Biochemist: Which surface of the target, RNA 2',3'-cyclic phosphodiesterase, does this antibody Fv cover?

Target: MSENRHYFIGIHIPEQLASQIKKDIDQRSGLSFQKWTAPHDYHVTLIFLGAISEERLKKIIELLEVLSKEAAAFSLELNEVGQFGTKERPRVFFAKPDESEPLMLLREKVKEAVLSAGHPVEKRPFHPHMTIARKWNADHSFAEQAPLRKEPYVIEVSSITLYEIRPRETPRYYAIKQFALHK

Starting design: VH: QVQLVQSGAEVKKPGSSVKVSCKASGYSSNDTGLSWVRQAPGQGLEYLGIILPEIDFANYNEKFKGRVTITADKSTSTAYMELSSLRSEDTAVYYCARRIVVEDEGGTIDFVWGQGTMVTVSS VL: DVVMTQSPLSLPVTLGQPASISCRSSQSLVFSNVNSLLYWFQQRPGQSPRRLIYKASNRASGVPDRFSGSGSGTDFTLKISRVEAEDVGVYYCMQLGLLSFTFGQGTKLEIK

Computed backbone of the complex, before any changes:
């Protein structure tokens, strides 16, 4: 039986920007995580699809090629950091974009396209973030972290990307298709 | 500017079908979808469905229980709405409406409306 | 799935006086502090609908400043600070979906 492939739709982080963010993170002391996201794998997830039939995936692609043109390109500011899990031993350490109405609207368009293709969507609230690391890996507690830098990083969001997850490859998140936004 | 011109008024008997056309003319830079809405006399606006002509995809208001069919002919820039098994309650003005993106408002949606088509169902 | 309920359905108003129309949705329209899915339309006699308010509180271009929208979550209000003769018509709240939209029943505004 072949292994099921997992997919998600997200926002790509340009490599130059990703490298700068990684440098800021590497200069911090006391961070110990089992898994670190490589800069070329940085992204902001809009919708996780998981395992999906080729038929539904094709329909999602078709819908997004038309409907992404109804979403305007926008700028997204990224600077604050946070964690999921316990404060002492977080499961996920991430960068958080500033509040963004265009981002929330874009996510809703993608969600409705996925549902229109007959594929389920996770019911948990949308918490946009860029994962930096997973699974705290030290005996001492995680210390609260300062923002990435004094001036926020600015991401120009002009497209969304369909990714395939390839757990044992580099890059782990392979871009299948990009969908241009309006502008 | 996009203009939408609809076919003329129709009088139909119960149990028959009606097919209303909507032809797009003029400039269109954001032609993504065409919706159909109706308004019974003295009543409010009611959504029927939408078509995305580029991919020949239609989505319908479930209330109409498969009685409505929306199609498009890209070669003539014309969309059609057909309503079958007509009842007196289907007497209404039927509008087509084109979705447009308003860039000044951060990509919100507005609509360009056709002039409306009166369909009267009487025995 | 979303039901939009307006009140009142008939609104006679004296010229120059304020008017207020309520709209309630069966589901919350808020996404992280944003009321992006709630619109108000005006339909004058014999005309197609015209968008007045987008995202609950923002006036569309060319709409007079006597019109204002407010509210969040499930409860929304359209106000006209001083009704003019040209304001006669039917007012609709609407929830905007990706592939659909849902109107309230409409509120008919008339001059007394």
């Amino acid at each position: 039986m072949s292994e099921n492939r997992h997919y998600f739709i997200g926002i790509h982080i340009p490599e130059q920007l990703a490298s700068q963010i990684k440098k800021d993170i590497d200069q911090r002391s006391g961070l110990s995580f089992q898994k670190w996201t490589a800069p070329h794998d940085y992204h902001v997830t809009l919708i996780f699809l998981g395992a999906i039939s080729e038929e539904r995936l094709k329909k999602i692609i078709e819908l997004l090629e038309v409907l992404s043109k109804e979403a305007a390109a926008f700028s997204l500011e990224l600077n604050e950091v946070g964690q999921f899990g316990t404060k002492e031993r977080p499961r996920v350490f991430f960068a958080k974009p500033d509040e963004s109405e265009p981002l929330m609207l874009l996510r809703e368009k993608v969600k409705e396209a996925v549902l229109s293709a007959g594929h389920p969507v996770e019911k948990r609230p949308f918490h946009p973030h860029m994962t930096i690391a997973r699974k705290w890996n030290a005996d001492h507690s995680f210390a609260e972290q300062a923002p990435l830098r004094k001036e926020p990083y600015v991401i120009e969001v002009s497209s969304i990307t369909l990714y395939e997850i390839r757990p044992r490859e580099t890059p782990r998140y392979y871009a299948i298709k990009q969908f241009a936004l309006h502008k | 500017q996009v203009q939408l011109v609809q076919s003329g008024a129709e009088v139909k008997k119960p149990g028959s079908s009606v097919k209303v056309s909507c032809k797009a003319s003029g400039y269109s830079s954001n032609d993504t979808g065409l919706s159909w809405v109706r308004q019974a006399p003295g009543q409010g606006l009611e959504y029927l469905g939408i078509i995305l002509p580029e991919i020949d995809f239609a989505n319908y208001n479930e209330k109409f229980k498969g009685r409505v069919t929306i199609t498009a002919d890209k070669s003539t820039s014309t969309a059609y709405m057909e309503l079958s098994s007509l009842r007196s309650e289907d007497t209404a003005v039927y509008y087509c409406a084109r979705r447009i993106v308003v860039e000044d408002e951060g990509g919100t949606i507005d609509f360009v409306w056709g002039q409306g088509t009166m369909v009267t169902v009487s025995s | 799935d979303v039901v939009m309920t307006q009140s009142p359905l008939s609104l006679p108003v004296t010229l120059g006086q304020p008017a207020s129309i309520s709209c309630r949705s069966s589901q919350s329209l808020v996404f992280s502090n944003v009321n992006s899915l709630l619109y108000w339309f005006q339909q004058r006699p014999g005309q197609s609908p015209r968008r007045l308010i987008y995202k609950a509180s923002n006036r569309a271009s060319g709409v007079p400043d006597r019109f204002s929208g407010s509210g969040s979550g499930t409860d929304f209000t359209l106000k006209i600070s001083r009704v003019e003769a040209e304001d006669v018509g039917v007012y609709y709240c609407m929830q905007l979906g990706l592939l659909s939209f849902t109107f309230g029943q409409g509120t008919k505004l008339e001059i007394k």

Structural biologist: A mostly helical face, where L63, V66, L67 and L105 lie among acidic E70, E101 and E112, with H182 in a nearby loop. Binder residues carry HC or LC for heavy or light chain, unprefixed residues are the target's, and numbering is sequential along each chain. All structures and effects on binding here are computed predictions, not laboratory measurements.

Biochemist: What comes of pairing HC I to R at position 109 with LC G to H at position 97?

Structural biologist: HC I109 in CDR-H3 rests against E70, and LC G97 in CDR-L3 grazes E112. The variant scores below the starting design, which remains the incumbent, our best so far. No reliable pose emerges, so contacts cannot explain the drop, and neither substitution can be blamed alone.

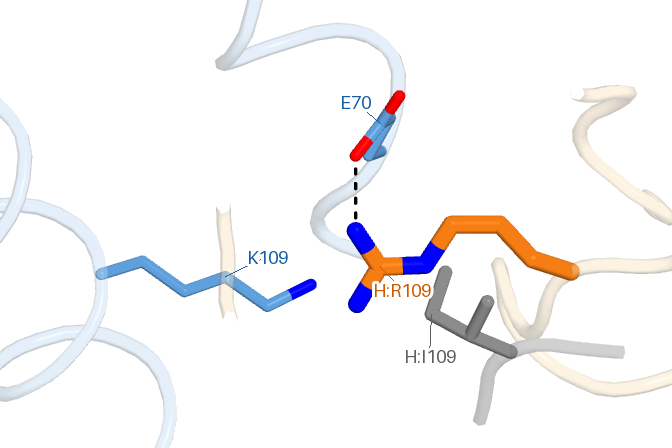
HC I to R at position 109 near E70 and K109, with the old side chain gray, the new orange and target residues blue. In every panel, a dashed line is a polar contact in that particular model; only those that persist from model to model count as bonds in the text.

Biochemist: And HC G to A at position 107?

Structural biologist: This CDR-H3 glycine only brushes E70 and A72. Alanine scores above the incumbent and is kept. It nestles against E70, A72 and H182, so its methyl probably fills a small gap. Elsewhere, the LC L99 backbone gains a hydrogen bond to E112 and LC L37 meets L105, while HC I55 loses some packing.

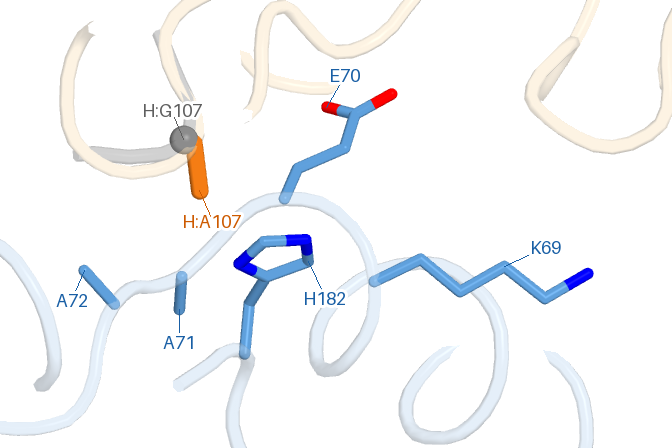
HC G to A at position 107 near E70, A72 and H182, with the old binder overlaid on the new pose.

Biochemist: What about LC G to T at position 97?

Structural biologist: The glycine still hardly reaches E112. With threonine, the variant scores above the incumbent and replaces it. LC T97 hydrogen-bonds to E112, and LC L99 now leans on that glutamate too. A small hydroxyl-bearing side chain seems well suited to the carboxylate.

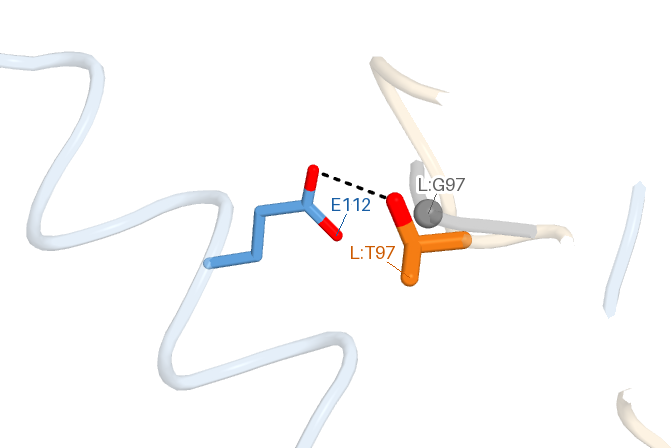
LC G to T at position 97, with E112.

Biochemist: How does HC N to T at position 59 fare?

Structural biologist: This CDR-H2 asparagine has no lasting target contact. The variant scores level with the incumbent, so asparagine stays. Threonine finds no steady partner either, which probably explains the tie.

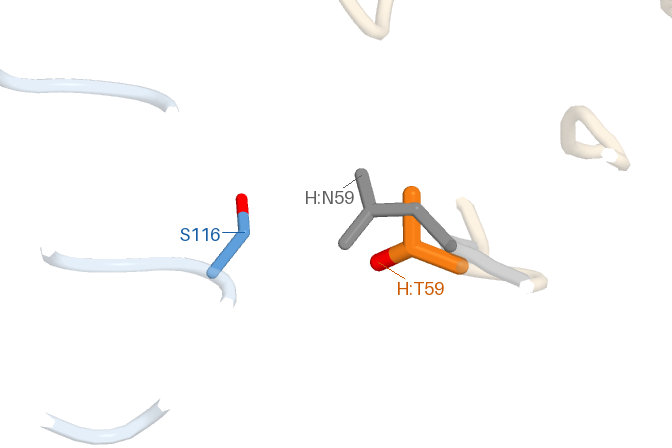
HC N to T at position 59, with S116.

Biochemist: And LC F to Y at position 31?

Structural biologist: In the incumbent, this CDR-L1 ring lies against M104 and L105. The two designs score alike, and phenylalanine remains. Tyrosine keeps only the M104 contact, and its hydroxyl apparently adds nothing useful.

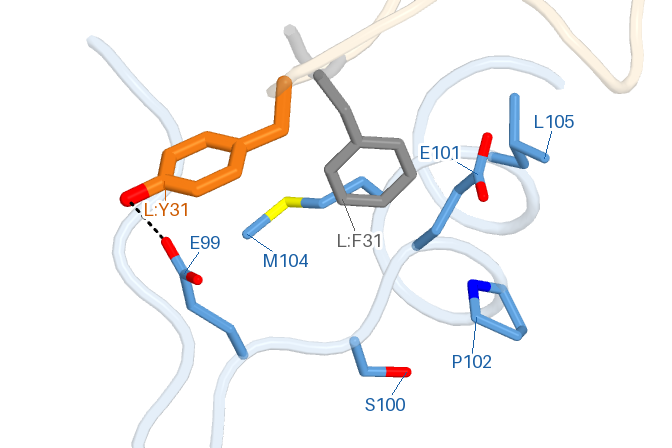
LC F to Y at position 31 near E101, M104 and L105.

Biochemist: What does HC E to P at position 103 do?

Structural biologist: The glutamate, in CDR-H3, sits against H182. Proline scores on a par with it and is not adopted. It also touches H182, suggesting that this contact needs no negative charge.

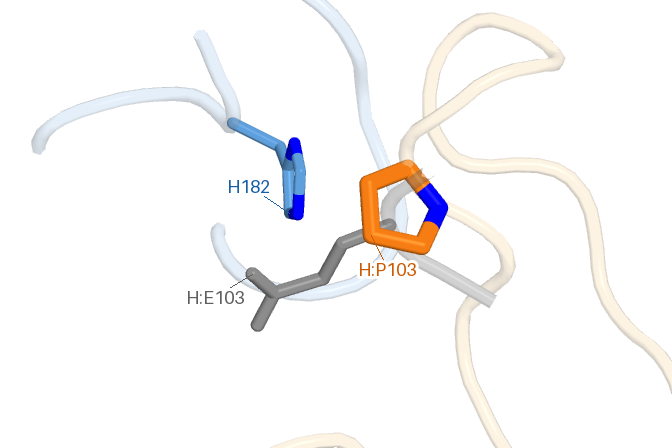
HC E to P at position 103, with H182.

Biochemist: And HC T to Y at position 32?

Structural biologist: This CDR-H1 threonine contacts K69 and E70, hydrogen-bonding to the latter. Tyrosine scores below the incumbent and is dropped. It retains K69 but loses E70 altogether, probably because the long ring carries its hydroxyl past the carboxylate.

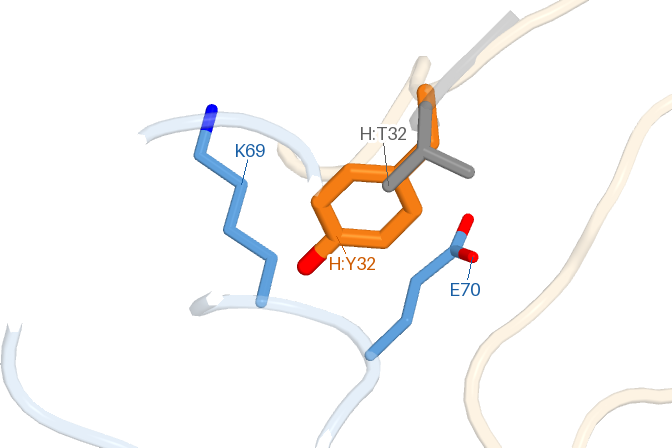
HC T to Y at position 32, with K69 and E70.

Biochemist: Suppose HC E to P at position 103 comes with LC F to L at position 31?

Structural biologist: The glutamate touches H182, and the phenylalanine M104 and L105. Together the substitutions score about even with the incumbent, which stands. Proline preserves the H182 contact, while leucine has no steady hold on the target, so the ring's packing looks dispensable.

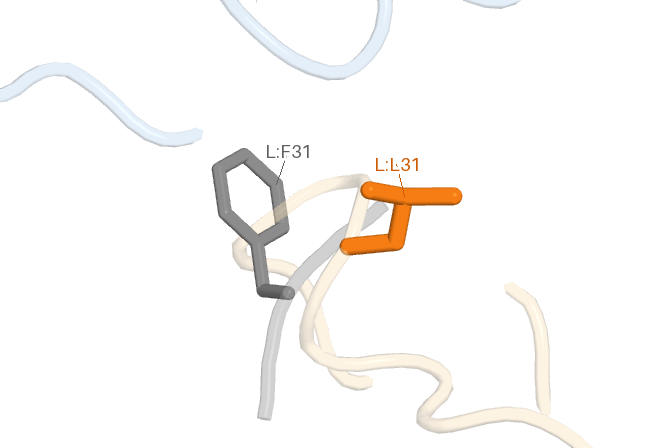
LC F to L at position 31, with the old binder overlaid on the new pose and no target residue close enough to draw.

Biochemist: What about LC L to R at position 37?

Structural biologist: This CDR-L1 leucine rests on L105. The variant scores below the incumbent, so leucine stays. Arginine forms a salt bridge with E112, but the L105 contact disappears, as do the hydrogen bonds from LC T97 and the LC L99 backbone to E112. The new charge pair seems to displace more useful interactions.

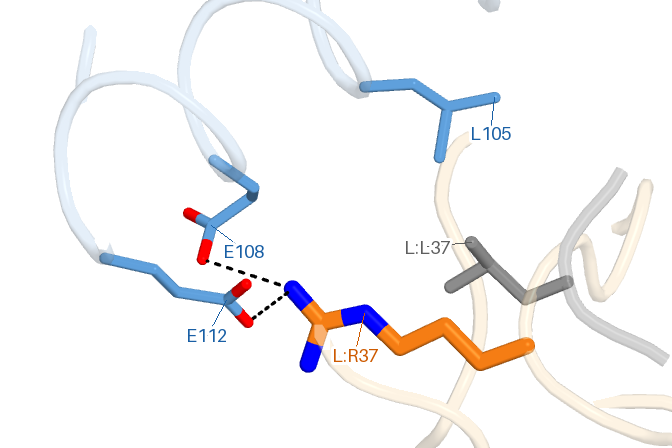
LC L to R at position 37, with L105, E108 and E112.

Biochemist: And LC F to L at position 31 by itself?

Structural biologist: Replacing the ring that lies on M104 and L105 scores much the same as the incumbent, and is not carried forward. Leucine again makes no persistent contact. With the tyrosine result, that suggests this position contributes little to predicted binding.

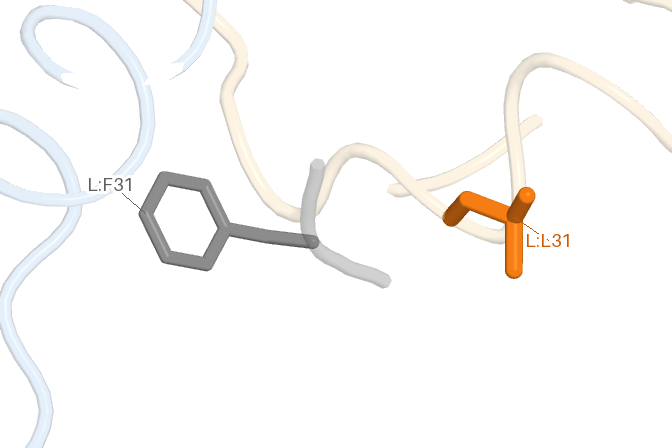
LC F to L at position 31 alone, with the old binder overlaid on the new pose and no target residue within drawing range.

Biochemist: How about LC N to I at position 33 with LC N to K at position 35?

Structural biologist: Both are in CDR-L1, where LC N33 skims E101 and LC N35 makes a backbone hydrogen bond to it. The pair scores above the incumbent, and both are kept. Isoleucine settles against M104, L105 and E108, while lysine loses the backbone bond and only grazes E101. Covering that largely nonpolar patch is a plausible reason, though no variant separates the two substitutions.

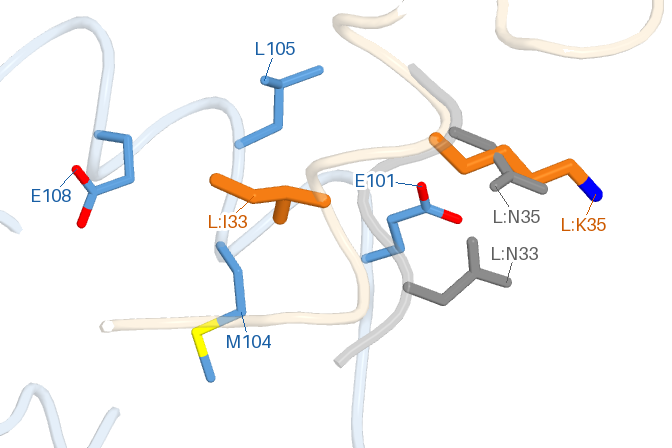
LC N to I at position 33 and N to K at position 35 near E101, M104, L105 and E108, with the old binder overlaid on the new pose.

Biochemist: And HC T to N at position 32 with HC F to V at position 57?

Structural biologist: The threonine touches K69 and hydrogen-bonds to E70; the phenylalanine, in CDR-H2, contacts K59, L63 and S116. This variant scores level with the incumbent, and neither substitution is retained. Asparagine reproduces threonine's contacts, and valine gives up only S116. Unlike tyrosine, asparagine preserves the E70 hydrogen bond, which may be why it is tolerated.

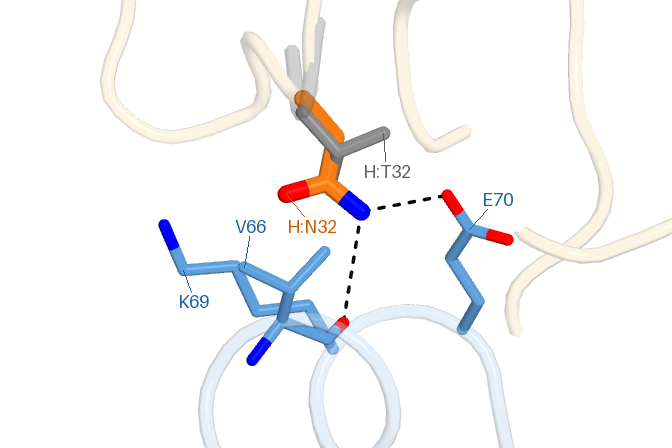
HC T to N at position 32, with V66, K69 and E70.

Biochemist: What happens with LC S to W at position 32?

Structural biologist: This CDR-L1 serine makes glancing contact with E101. Tryptophan scores below the incumbent and is set aside. It presses against S100, E101 and M104, so the contacts alone do not explain the loss. Perhaps its bulk strains the loop.

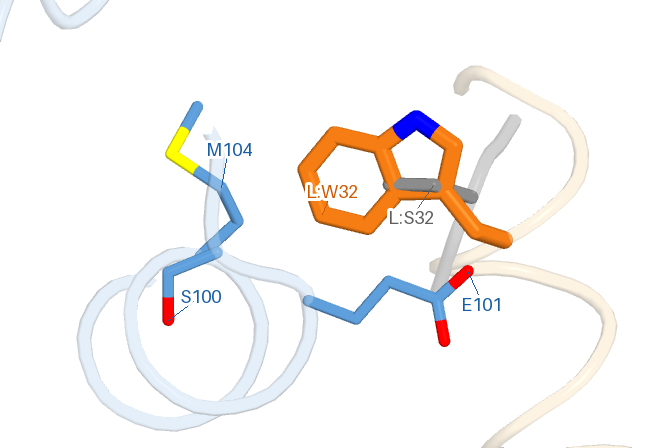
LC S to W at position 32, with S100, E101 and M104.

Biochemist: And HC S to T at position 28?

Structural biologist: The serine, in CDR-H1, has no stable partner on the target. The variant scores about equal to the incumbent, which is unchanged. Threonine has none either, so its extra methyl probably goes unused.

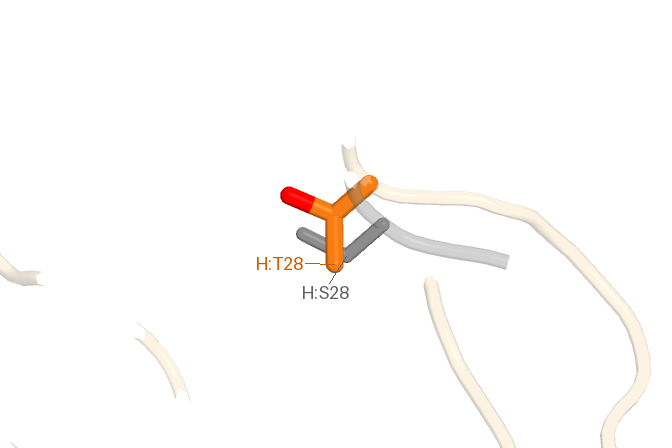
HC S to T at position 28, with no target residue near enough to show.

Biochemist: What about LC S to Y at position 36?

Structural biologist: This CDR-L1 serine hydrogen-bonds to E101. Scoring above the incumbent, the tyrosine variant takes its place. It keeps a hydrogen bond to E101 and adds packing against E101 and L105, while LC V30 gains contact with E108. The ring probably helps by covering more surface without sacrificing the polar interaction.

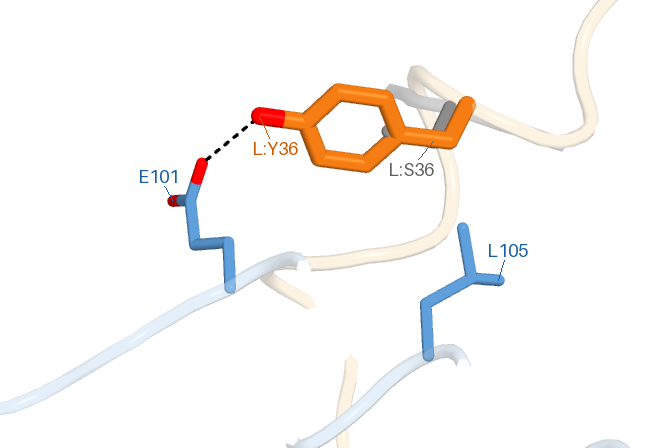
LC S to Y at position 36, with E101 and L105.

Biochemist: Which design is best overall?

Structural biologist: That one, which scores far above the start and has a confidently predicted interface. It carries HC G to A at position 107 and, in LC, N to I at position 33, N to K at position 35, S to Y at position 36 and G to T at position 97.

Final design: VH: QVQLVQSGAEVKKPGSSVKVSCKASGYSSNDTGLSWVRQAPGQGLEYLGIILPEIDFANYNEKFKGRVTITADKSTSTAYMELSSLRSEDTAVYYCARRIVVEDEGATIDFVWGQGTMVTVSS VL: DVVMTQSPLSLPVTLGQPASISCRSSQSLVFSIVKYLLYWFQQRPGQSPRRLIYKASNRASGVPDRFSGSGSGTDFTLKISRVEAEDVGVYYCMQLTLLSFTFGQGTKLEIK

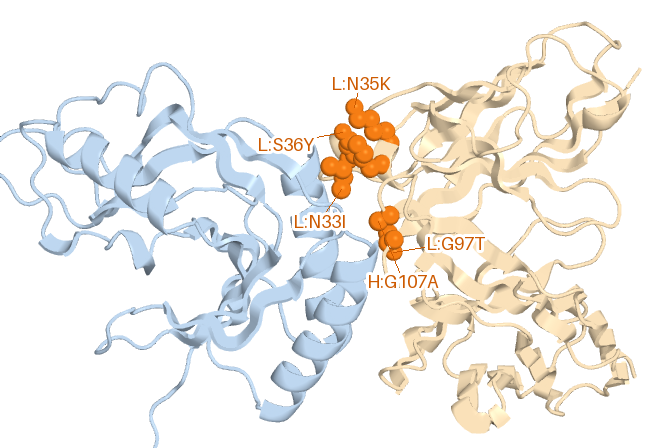
The whole final complex, with the target pale blue, the binder pale orange and side chains that differ from the start as orange spheres.

Biochemist: So what does this target want from a binder?

Structural biologist: The predictions favor polar partners for its glutamates, with nonpolar packing alongside. At E70, that means a compact hydrogen-bonding residue at HC position 32, a salt bridge from HC R99, and close packing from HC A107 and HC I109. E112 takes hydrogen bonds from LC T97 and the backbones of LC L98 and LC L99. E101 pairs with LC Y36 and, in the final model, forms a salt bridge with LC K35. Hydrophobic LC I33 and LC L37 join the LC Y36 ring over L105, while CDR-H2 and LC L98 cover L63, V66 and L67.

The substitutions tried at HC positions 28, 59 and 103 and LC position 31 make little difference. The predictions disfavor tyrosine at HC position 32, tryptophan at LC position 32, arginine at HC position 109 combined with histidine at LC position 97, and an arginine at LC position 37 that gains a salt bridge at the expense of existing hydrogen bonds and packing.